Minibinder variants against a Planctomycetota DUF1828 protein

The target is a DUF1828 domain-containing protein from Planctomycetota, possibly one domain of a longer chain. All structures and binding outcomes here are computed, and none has been checked by experiment.

Target sequence: MTMGVQSAELLDAVRSRARDAGVFGEDIRIENGMLICPAKNPAAPADYRVTVDDNGVVWVELVTADRWLSESVETDLVHTGDKLNELIDEELADLGWEGDASTFEHFRSDDLLFTFRSPVPDRSPEAVTTWLLAYEQCFRQLGDIDDSGEDD

Starting design, 82 residues: HPYKVIPMTLPVAEEGLTEKEKEEFIERLEEKIKNLSEKDREKFIQMAKRMLEEAKHLQNVYIYVGDYVVIIEIIKKPSRNQ

The two are predicted to dock like this:
């Protein structure tokens, strides 16, 4: 589908910033109107994504086929403790975000992909990059917690 | 402290949801979250409306705002009768 000129410019700007951050895998690309930033050295294959929906809302996403990661996070979030929004908010604050607190959703699709995503309140490349990096830091730490003691 | 859970179900035919079905779900959600702040209600509604556009491709959906999680069990059903 056709991506608007403003959205293409946004994704290009965020791609450049994501490359400069150095926290993603090498194949950072824009494909089908999405920015795709592979997770670096993930415990299981995962991508961070930036998408723009039909209403112009920008979303930052983590997408994975790994049921264990998705189910572990779901169990921890609902029943046992740490709230993902609070973890995301802590990483956003560390990166200098002063805007609204995060919200998020996750779902499993029929292709068995699990998606975690948040709407970014501001369409600027700075805000979108901040949220993208907050997602990477948050989910990398969650993966490290699940694998603690393995590589230490 | 765990999230406060608001369970909902959403039957979805193979061809997806009609506009009436989307409106009915939003009304049900609004009733279940009516005691939350206006800002939190708006966030839930925005995120649910996005989910409803993709619902025929989804299996389960969890939406988190503030201290609450709305858990939506999507129930697949056959095409509407012709």
């Amino acid at each position: 589908m056709t991506m608007g000129v403003q959205s293409a410019e946004l994704l290009d700007a965020v791609r450049s910033r994501a490359r400069d951050a150095g926290v993603f895998g090498e194949d950072i690309r824009i494909e089908n109107g999405m920015l795709i930033c592979p997770a670096k050295n993930p415990a299981a294959p995962a991508d961070y994504r930036v998408t723009v929906d039909d209403n112009g809302v920008v979303w930052v996403e983590l997408v994975t086929a790994d049921r264990w990661l998705s189910e572990s996070v779901e169990t921890d979030l609902v029943h046992t403790g740490d709230k993902l929004n609070e973890l995301i908010d802590e990483e956003l604050a560390d990166l200098g975000w002063e805007g609204d607190a995060s919200t998020f959703e996750h779902f499993r699709s029929d292709d068995l992909l699990f998606t975690f995503r948040s709407p970014v309140p501001d369409r600027s490349p700075e805000a979108v990059t901040t949220w993208l990096l907050a997602y990477e830091q948050c989910f990398r730490q969650l993966g490290d917690i699940d694998d603690s003691g393995e590589d230490d | 402290h765990p999230y406060k859970v608001i369970p909902m179900t959403l039957p979805v035919a193979e061809e997806g949801l009609t506009e009436k079905e989307k409106e009915e779900f939003i009304e049900r959600l609004e009733e279940k979250i009516k005691n939350l702040s206006e800002k939190d209600r708006e966030k839930f509604i925005q995120m649910a409306k996005r989910m409803l556009e993709e619902a025929k491709h989804l299996q389960n959906v969890y939406i988190y705002v503030g201290d609450y999680v709305v858990i939506i069990e999507i129930i697949k059903k056959p095409s509407r009768n012709q």

The binder lays its second strand along a target strand, with Gln59, Tyr62 and Tyr64 making backbone hydrogen bonds to target Arg108, His106 and Phe104. Its second helix covers the neighbouring sheet, where Met47 and Arg50 rest on target Trp59. Near the N-terminus, binder Tyr3 reaches target Leu77, Lys83 and Asn85. This design is the first parent, and a mutant replaces the parent only by outranking it.

The first mutant is Q59Y. Besides pairing backbones with target Arg108, binder Gln59 makes another hydrogen bond to it and lies against Ser109 and Asp110. The mutant is predicted to bind much more weakly. It cannot be placed reliably on the target, so there are no new contacts to read. The ring may be too bulky for this end of the strand pairing.

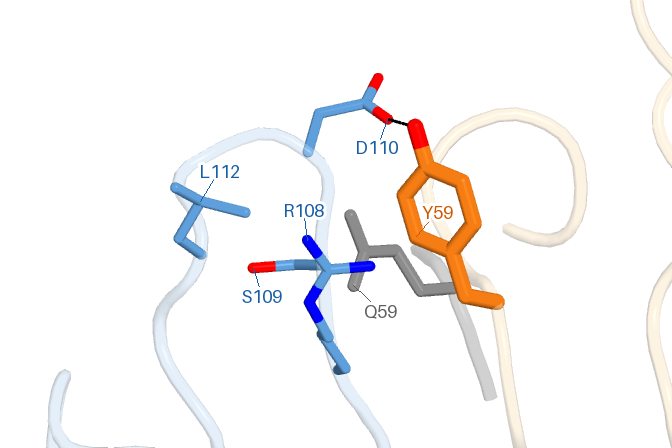
Q59Y near target Arg108, Ser109 and Asp110, with the old side chain in gray, the new one in orange and target residues in blue. In every panel, a dashed line is a polar contact in that particular model; the text goes by what most predictions agree on, which may be fewer bonds.

Next, Q59E changes the same glutamine, alongside H57N at the end of the second helix, where binder His57 makes a backbone hydrogen bond to target Asp110. This pair ranks far lower, again without a dependable binding mode. A negative charge near target Asp110 could be unfavorable, but the two effects cannot be separated.

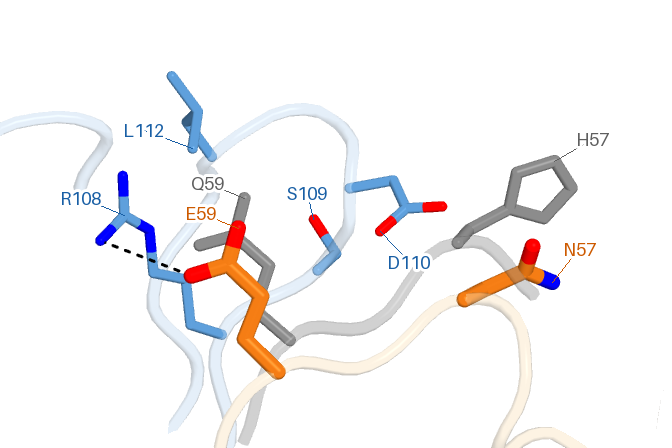
Q59E and H57N, with target Arg108, Ser109, Asp110 and Leu112.

Q59N shortens the glutamine, while R50Y replaces a binder arginine that lies on target Trp59, near the like charge of Arg117. Together they are predicted to be neutral, and the parent stays. Asn59 keeps the backbone pairing and hydrogen bonds to target Asp110, and Tyr50 covers target Val57, Trp59 and Pro119. Binder Asn60 loses its bond to the target Arg108 backbone, so gains and losses may cancel.

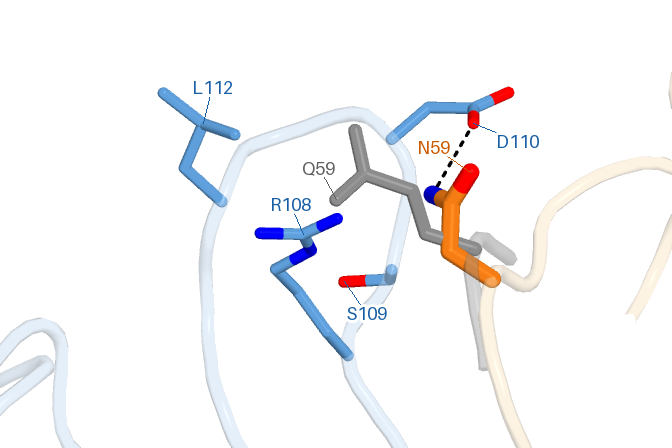
Q59N, with target Arg108, Ser109, Asp110 and Leu112.

Q59H and N60D alter adjacent strand residues that both hydrogen bond to target Arg108. The mutant is expected to be a weaker binder. His59 bonds to target Asp110 and Asp60 forms a salt bridge with target Arg108, but binder Met47 leaves target Trp59 and binder Lys76 loses its salt bridge to Asp110. The new polar contacts apparently do not repay these losses.

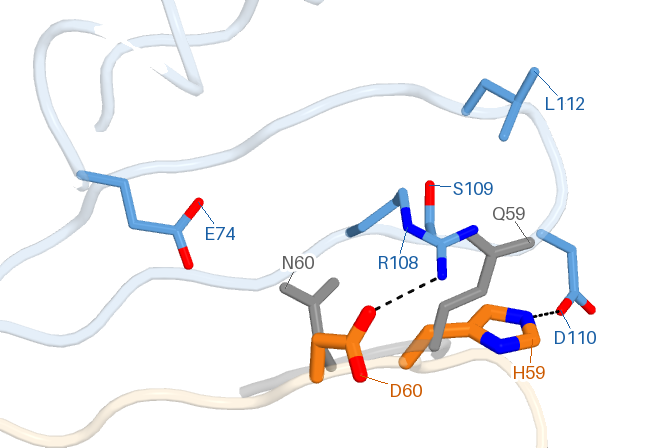
Q59H and N60D, with target Glu74, Arg108, Ser109 and Asp110.

Y62N removes a ring from the middle of the binder's second strand, where it touches target Glu74, Val78 and His106. The mutation is predicted to be beneficial, and this mutant becomes the parent. Asn62 retains just the backbone bond to His106, while binder Arg50 gains a salt bridge with target Glu61. Binder Asn60 and Tyr64 lose contacts with target Arg108 and His106, respectively. The local contacts do not explain the gain, though a smaller side chain may let the binder settle differently.

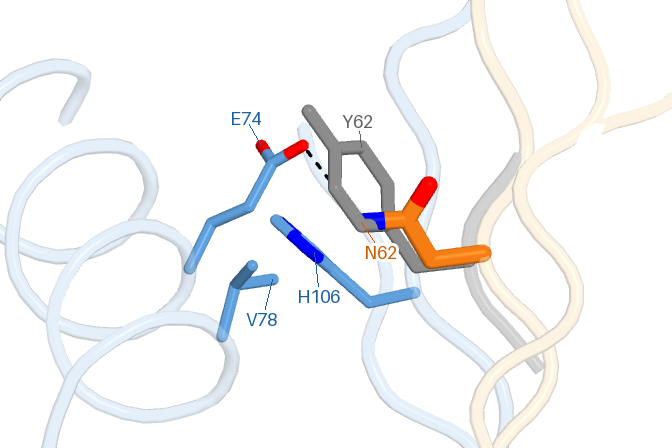
Y62N, with target Glu74, Val78 and His106.

In this parent, binder Asn60 only grazes target His106, Phe107 and Arg108, and N60L makes it hydrophobic. The change is expected to reduce affinity sharply. Leu60 makes a backbone bond to Arg108, while binder Arg50 trades its salt bridge with target Glu61 for one with Asp53. That distant change suggests that position 60 influences how the whole binder sits.

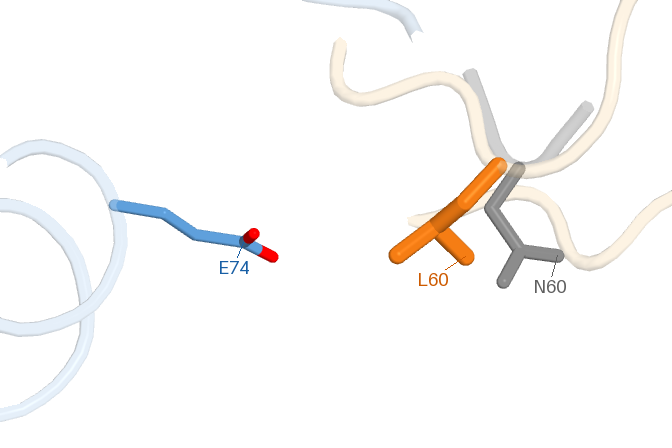
N60L, with target Glu74.

N60H changes the same lightly engaged asparagine, together with I71V at a third-strand position that has no lasting target contact. The mutant ranks far below the parent. Like leucine, His60 gains a backbone bond to target Arg108, and the bridge from binder Arg50 to target Glu61 disappears. The shared loss hints at a common cause, although I71V may contribute.

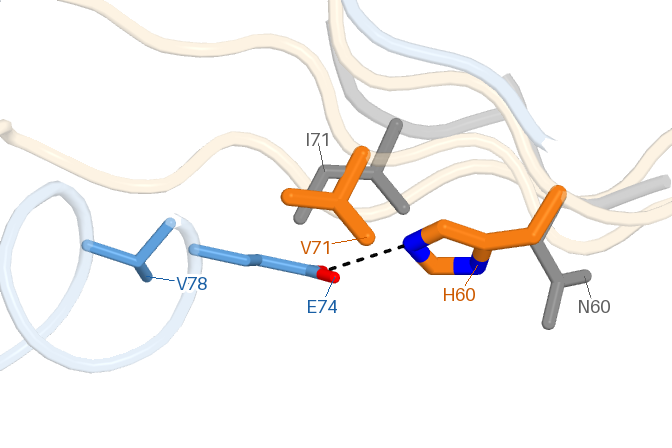
N60H and I71V, with target Glu74 and Val78.

P2W and H57Y introduce larger aromatic side chains. Binder Pro2 brushes target Val78, His79, Thr80 and Lys83, and binder His57 holds target Asp110 through its backbone. Weaker binding is predicted. Trp2 still makes only glancing contact, Tyr57 keeps the same bond, and binder Tyr3 gains one to the target Leu84 backbone. Neither ring finds much to rest on, but the contacts give no clear cause for the drop.

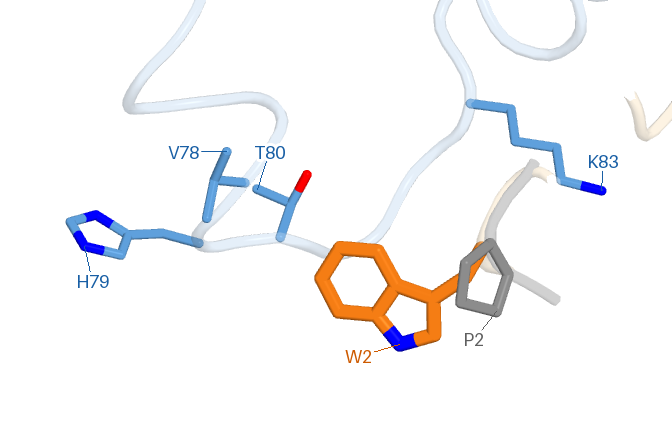
P2W, with target Val78, His79, Thr80 and Lys83.

M51K puts a charge on the second helix, where the methionine only skims target Glu105 and Arg117. It is predicted to be strongly deleterious. Lys51 forms a salt bridge with Glu105 and touches target Phe107, but sits close to the positive Arg117. Binder Lys39 and Arg50 lose their bridges to target Asp100 and Glu61. The extra charge probably disturbs more pairing than it adds.

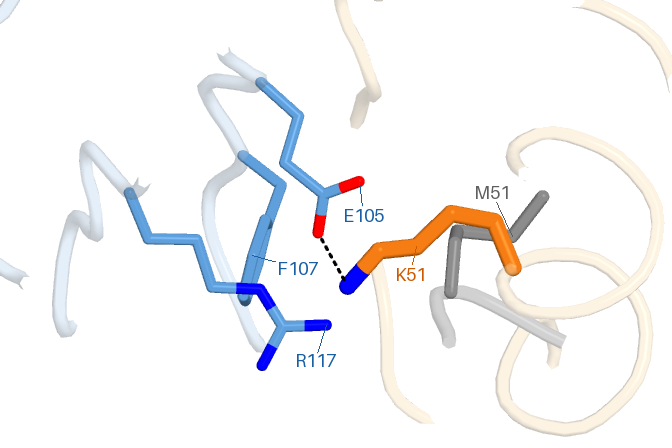
M51K, with target Glu105, Phe107 and Arg117.

Y3K and L58M change two binder loops. Tyr3 lies on target Leu77 and Lys83 and bonds to Asn85, while Leu58 contacts target Phe107 and Ser109. This mutant is predicted to bind more tightly, and both mutations are carried forward with Y62N. Lys3 keeps the Asn85 bond, forms a salt bridge with target Asp82, and meets target Val78 through both packing and a backbone bond. Met58 stays on Phe107. Elsewhere, binder Arg50 and Glu53 gain hydrogen bonds to target Thr51 and Asp54, and binder Asp67 loses its bridge to Lys83. Lysine's reach and charge seem to suit this site, but neither mutation is tested alone.

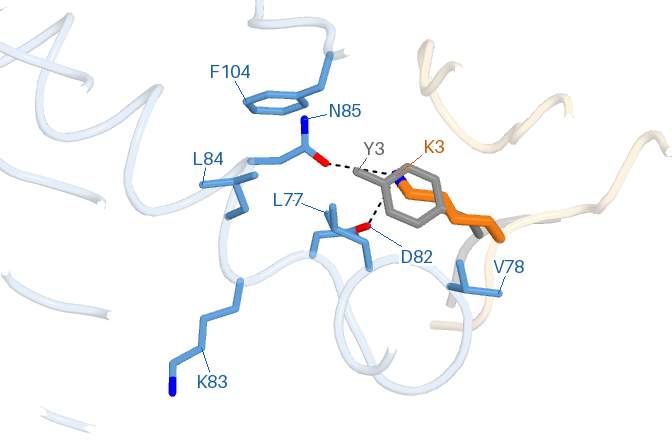
Y3K, with target Leu77, Val78, Asp82, Lys83 and Asn85.

K3V puts a short, branched side chain in place of the lysine that engages target Val78, Asp82 and Asn85. A much weaker binder is expected. Val3 has no persistent contact, and binder Pro2 comes away from target His79. Valine presumably lacks the length and polar tip to hold the N-terminus down.

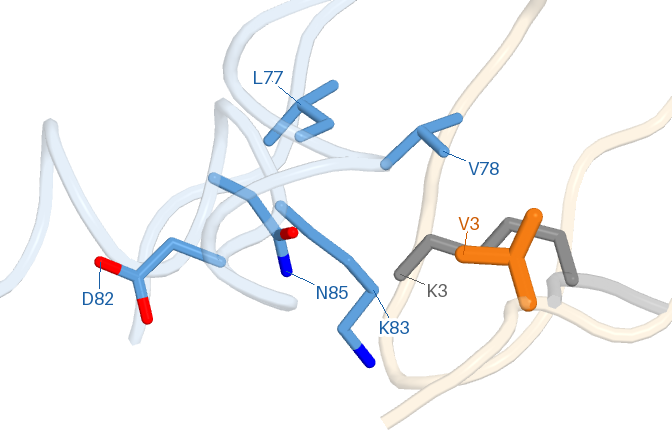
K3V, with target Leu77, Val78, Asp82, Lys83 and Asn85.

R50G is combined with M58W. Binder Arg50 now touches target Thr51, Asp53, Trp59, Glu61 and Arg117, and binder Met58 rests on target Phe107. The mutant ranks far lower and has no trustworthy placement. Glycine removes the arginine's side-chain contacts and may loosen the helix, while tryptophan may crowd the loop. Either could be responsible.

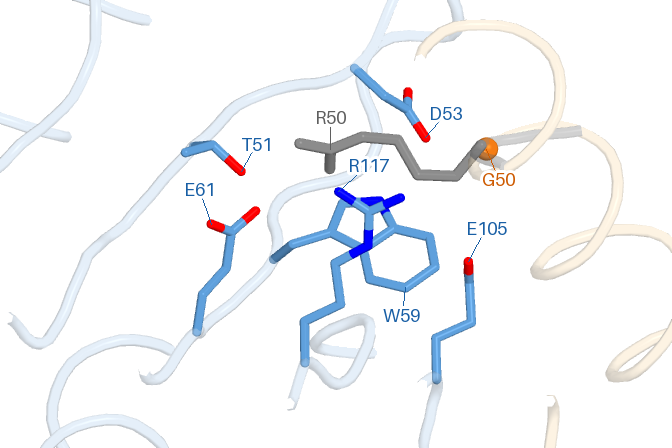
R50G laid onto the earlier design's pose, with target Thr51, Asp53, Trp59, Glu61 and Arg117.

M47W enlarges a binder helix residue nestled among target Trp59, Thr103, Phe104, Glu105 and Pro119. A large loss of affinity is predicted, and no convincing complex emerges. A space that accommodates flexible methionine probably cannot take a rigid indole.

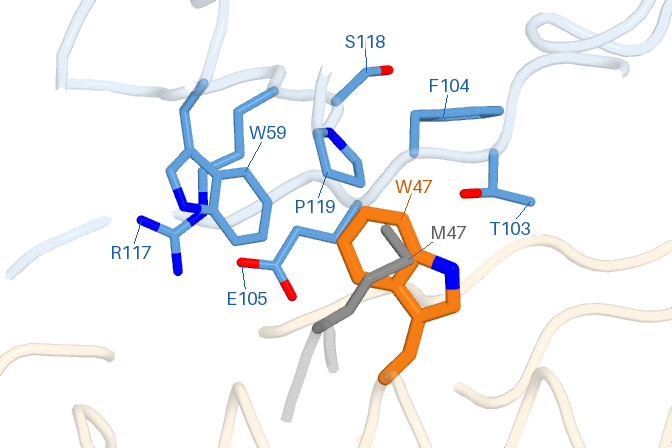
M47W, with target Trp59, Thr103, Phe104, Glu105 and Pro119.

R50Y now appears alone, in a parent whose arginine bonds to target Thr51 and pairs with Glu61. Here it is predicted to be strongly deleterious. Tyr50 again covers target Val57, Trp59 and Pro119 but replaces neither polar contact, and binder Lys3 loses its backbone bond to target Val78. The starting design's arginine lacked those polar partners, which may explain the earlier neutral result, although Q59N could also have compensated.

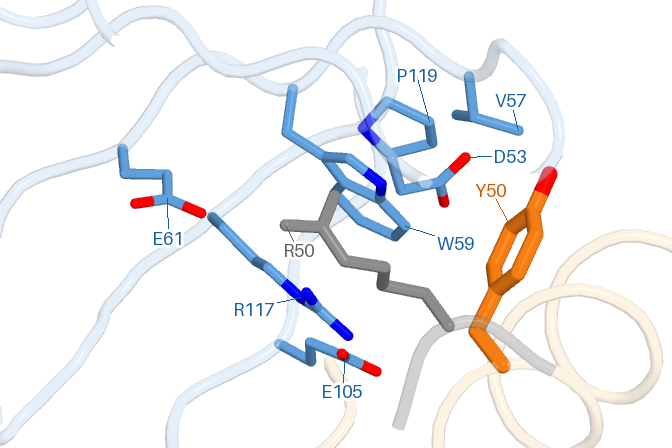
R50Y, with target Val57, Trp59, Glu61, Arg117 and Pro119.

Y64Q replaces a binder strand tyrosine whose ring lies against target Leu77, Val78 and Phe104. The mutant ranks lower. Gln64 keeps its backbone bond and packing with Phe104 but gives up the other two residues, and the binder's N-terminus loses contacts with target Val78 and His79. The ring likely ties the paired strands to this hydrophobic patch on the target helix.

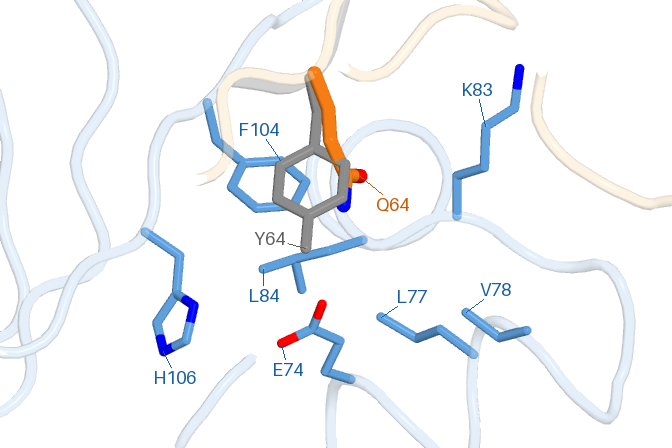
Y64Q, with target Leu77, Val78, Phe104 and His106.

K49M removes a charge from the second helix, at a position only marginally in contact with target Asn55. Predicted binding is essentially unchanged, so the parent is kept. Met49 is just as loosely engaged, as would fit a position at the rim of the interface.

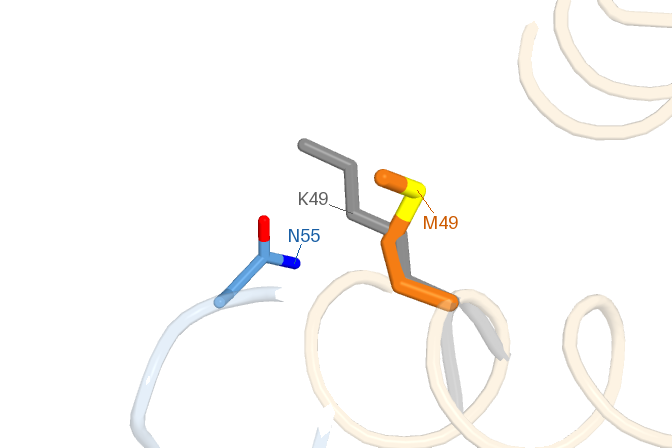
K49M, with target Asn55.

The best design of the series carries Y3K, L58M and Y62N. It ranks far higher than the start, and its interface is predicted with confidence.

Final sequence: HPKKVIPMTLPVAEEGLTEKEKEEFIERLEEKIKNLSEKDREKFIQMAKRMLEEAKHMQNVNIYVGDYVVIIEIIKKPSRNQ

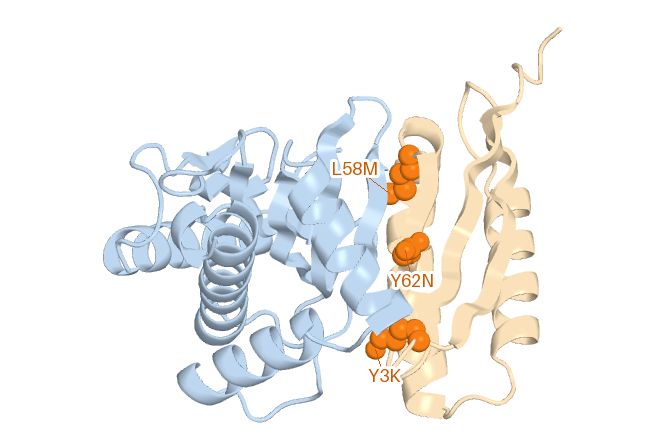
The final complex, with the target in pale blue, the binder in pale orange and side chains that differ from the start as orange spheres.

Against this target, the predictions favor a binder strand that pairs through positions 59, 62 and 64 with target Arg108, His106 and Phe104. Glutamine suits position 59, with asparagine possibly tolerated. At 62, asparagine outranks tyrosine and, in the final complex, also bonds to target Glu74. At 64, an aromatic ring reaching target Leu77 and Val78 is preferred. Binder Asn60 is best kept despite its slight contact.

On the binder helix, the predictions favor flexible methionine at 47 beside target Trp59, and arginine at 50 where it can reach target Thr51 and Glu61. In the loops, they favor a long, positive side chain at 3 for target Asp82 and Asn85, accompanied by methionine at 58 on target Phe107. They disfavor large rings at 47 and 59, a short hydrophobic residue at 3, and lysine at 51 near target Arg117. They also argue against adding a salt bridge at the cost of established contacts elsewhere.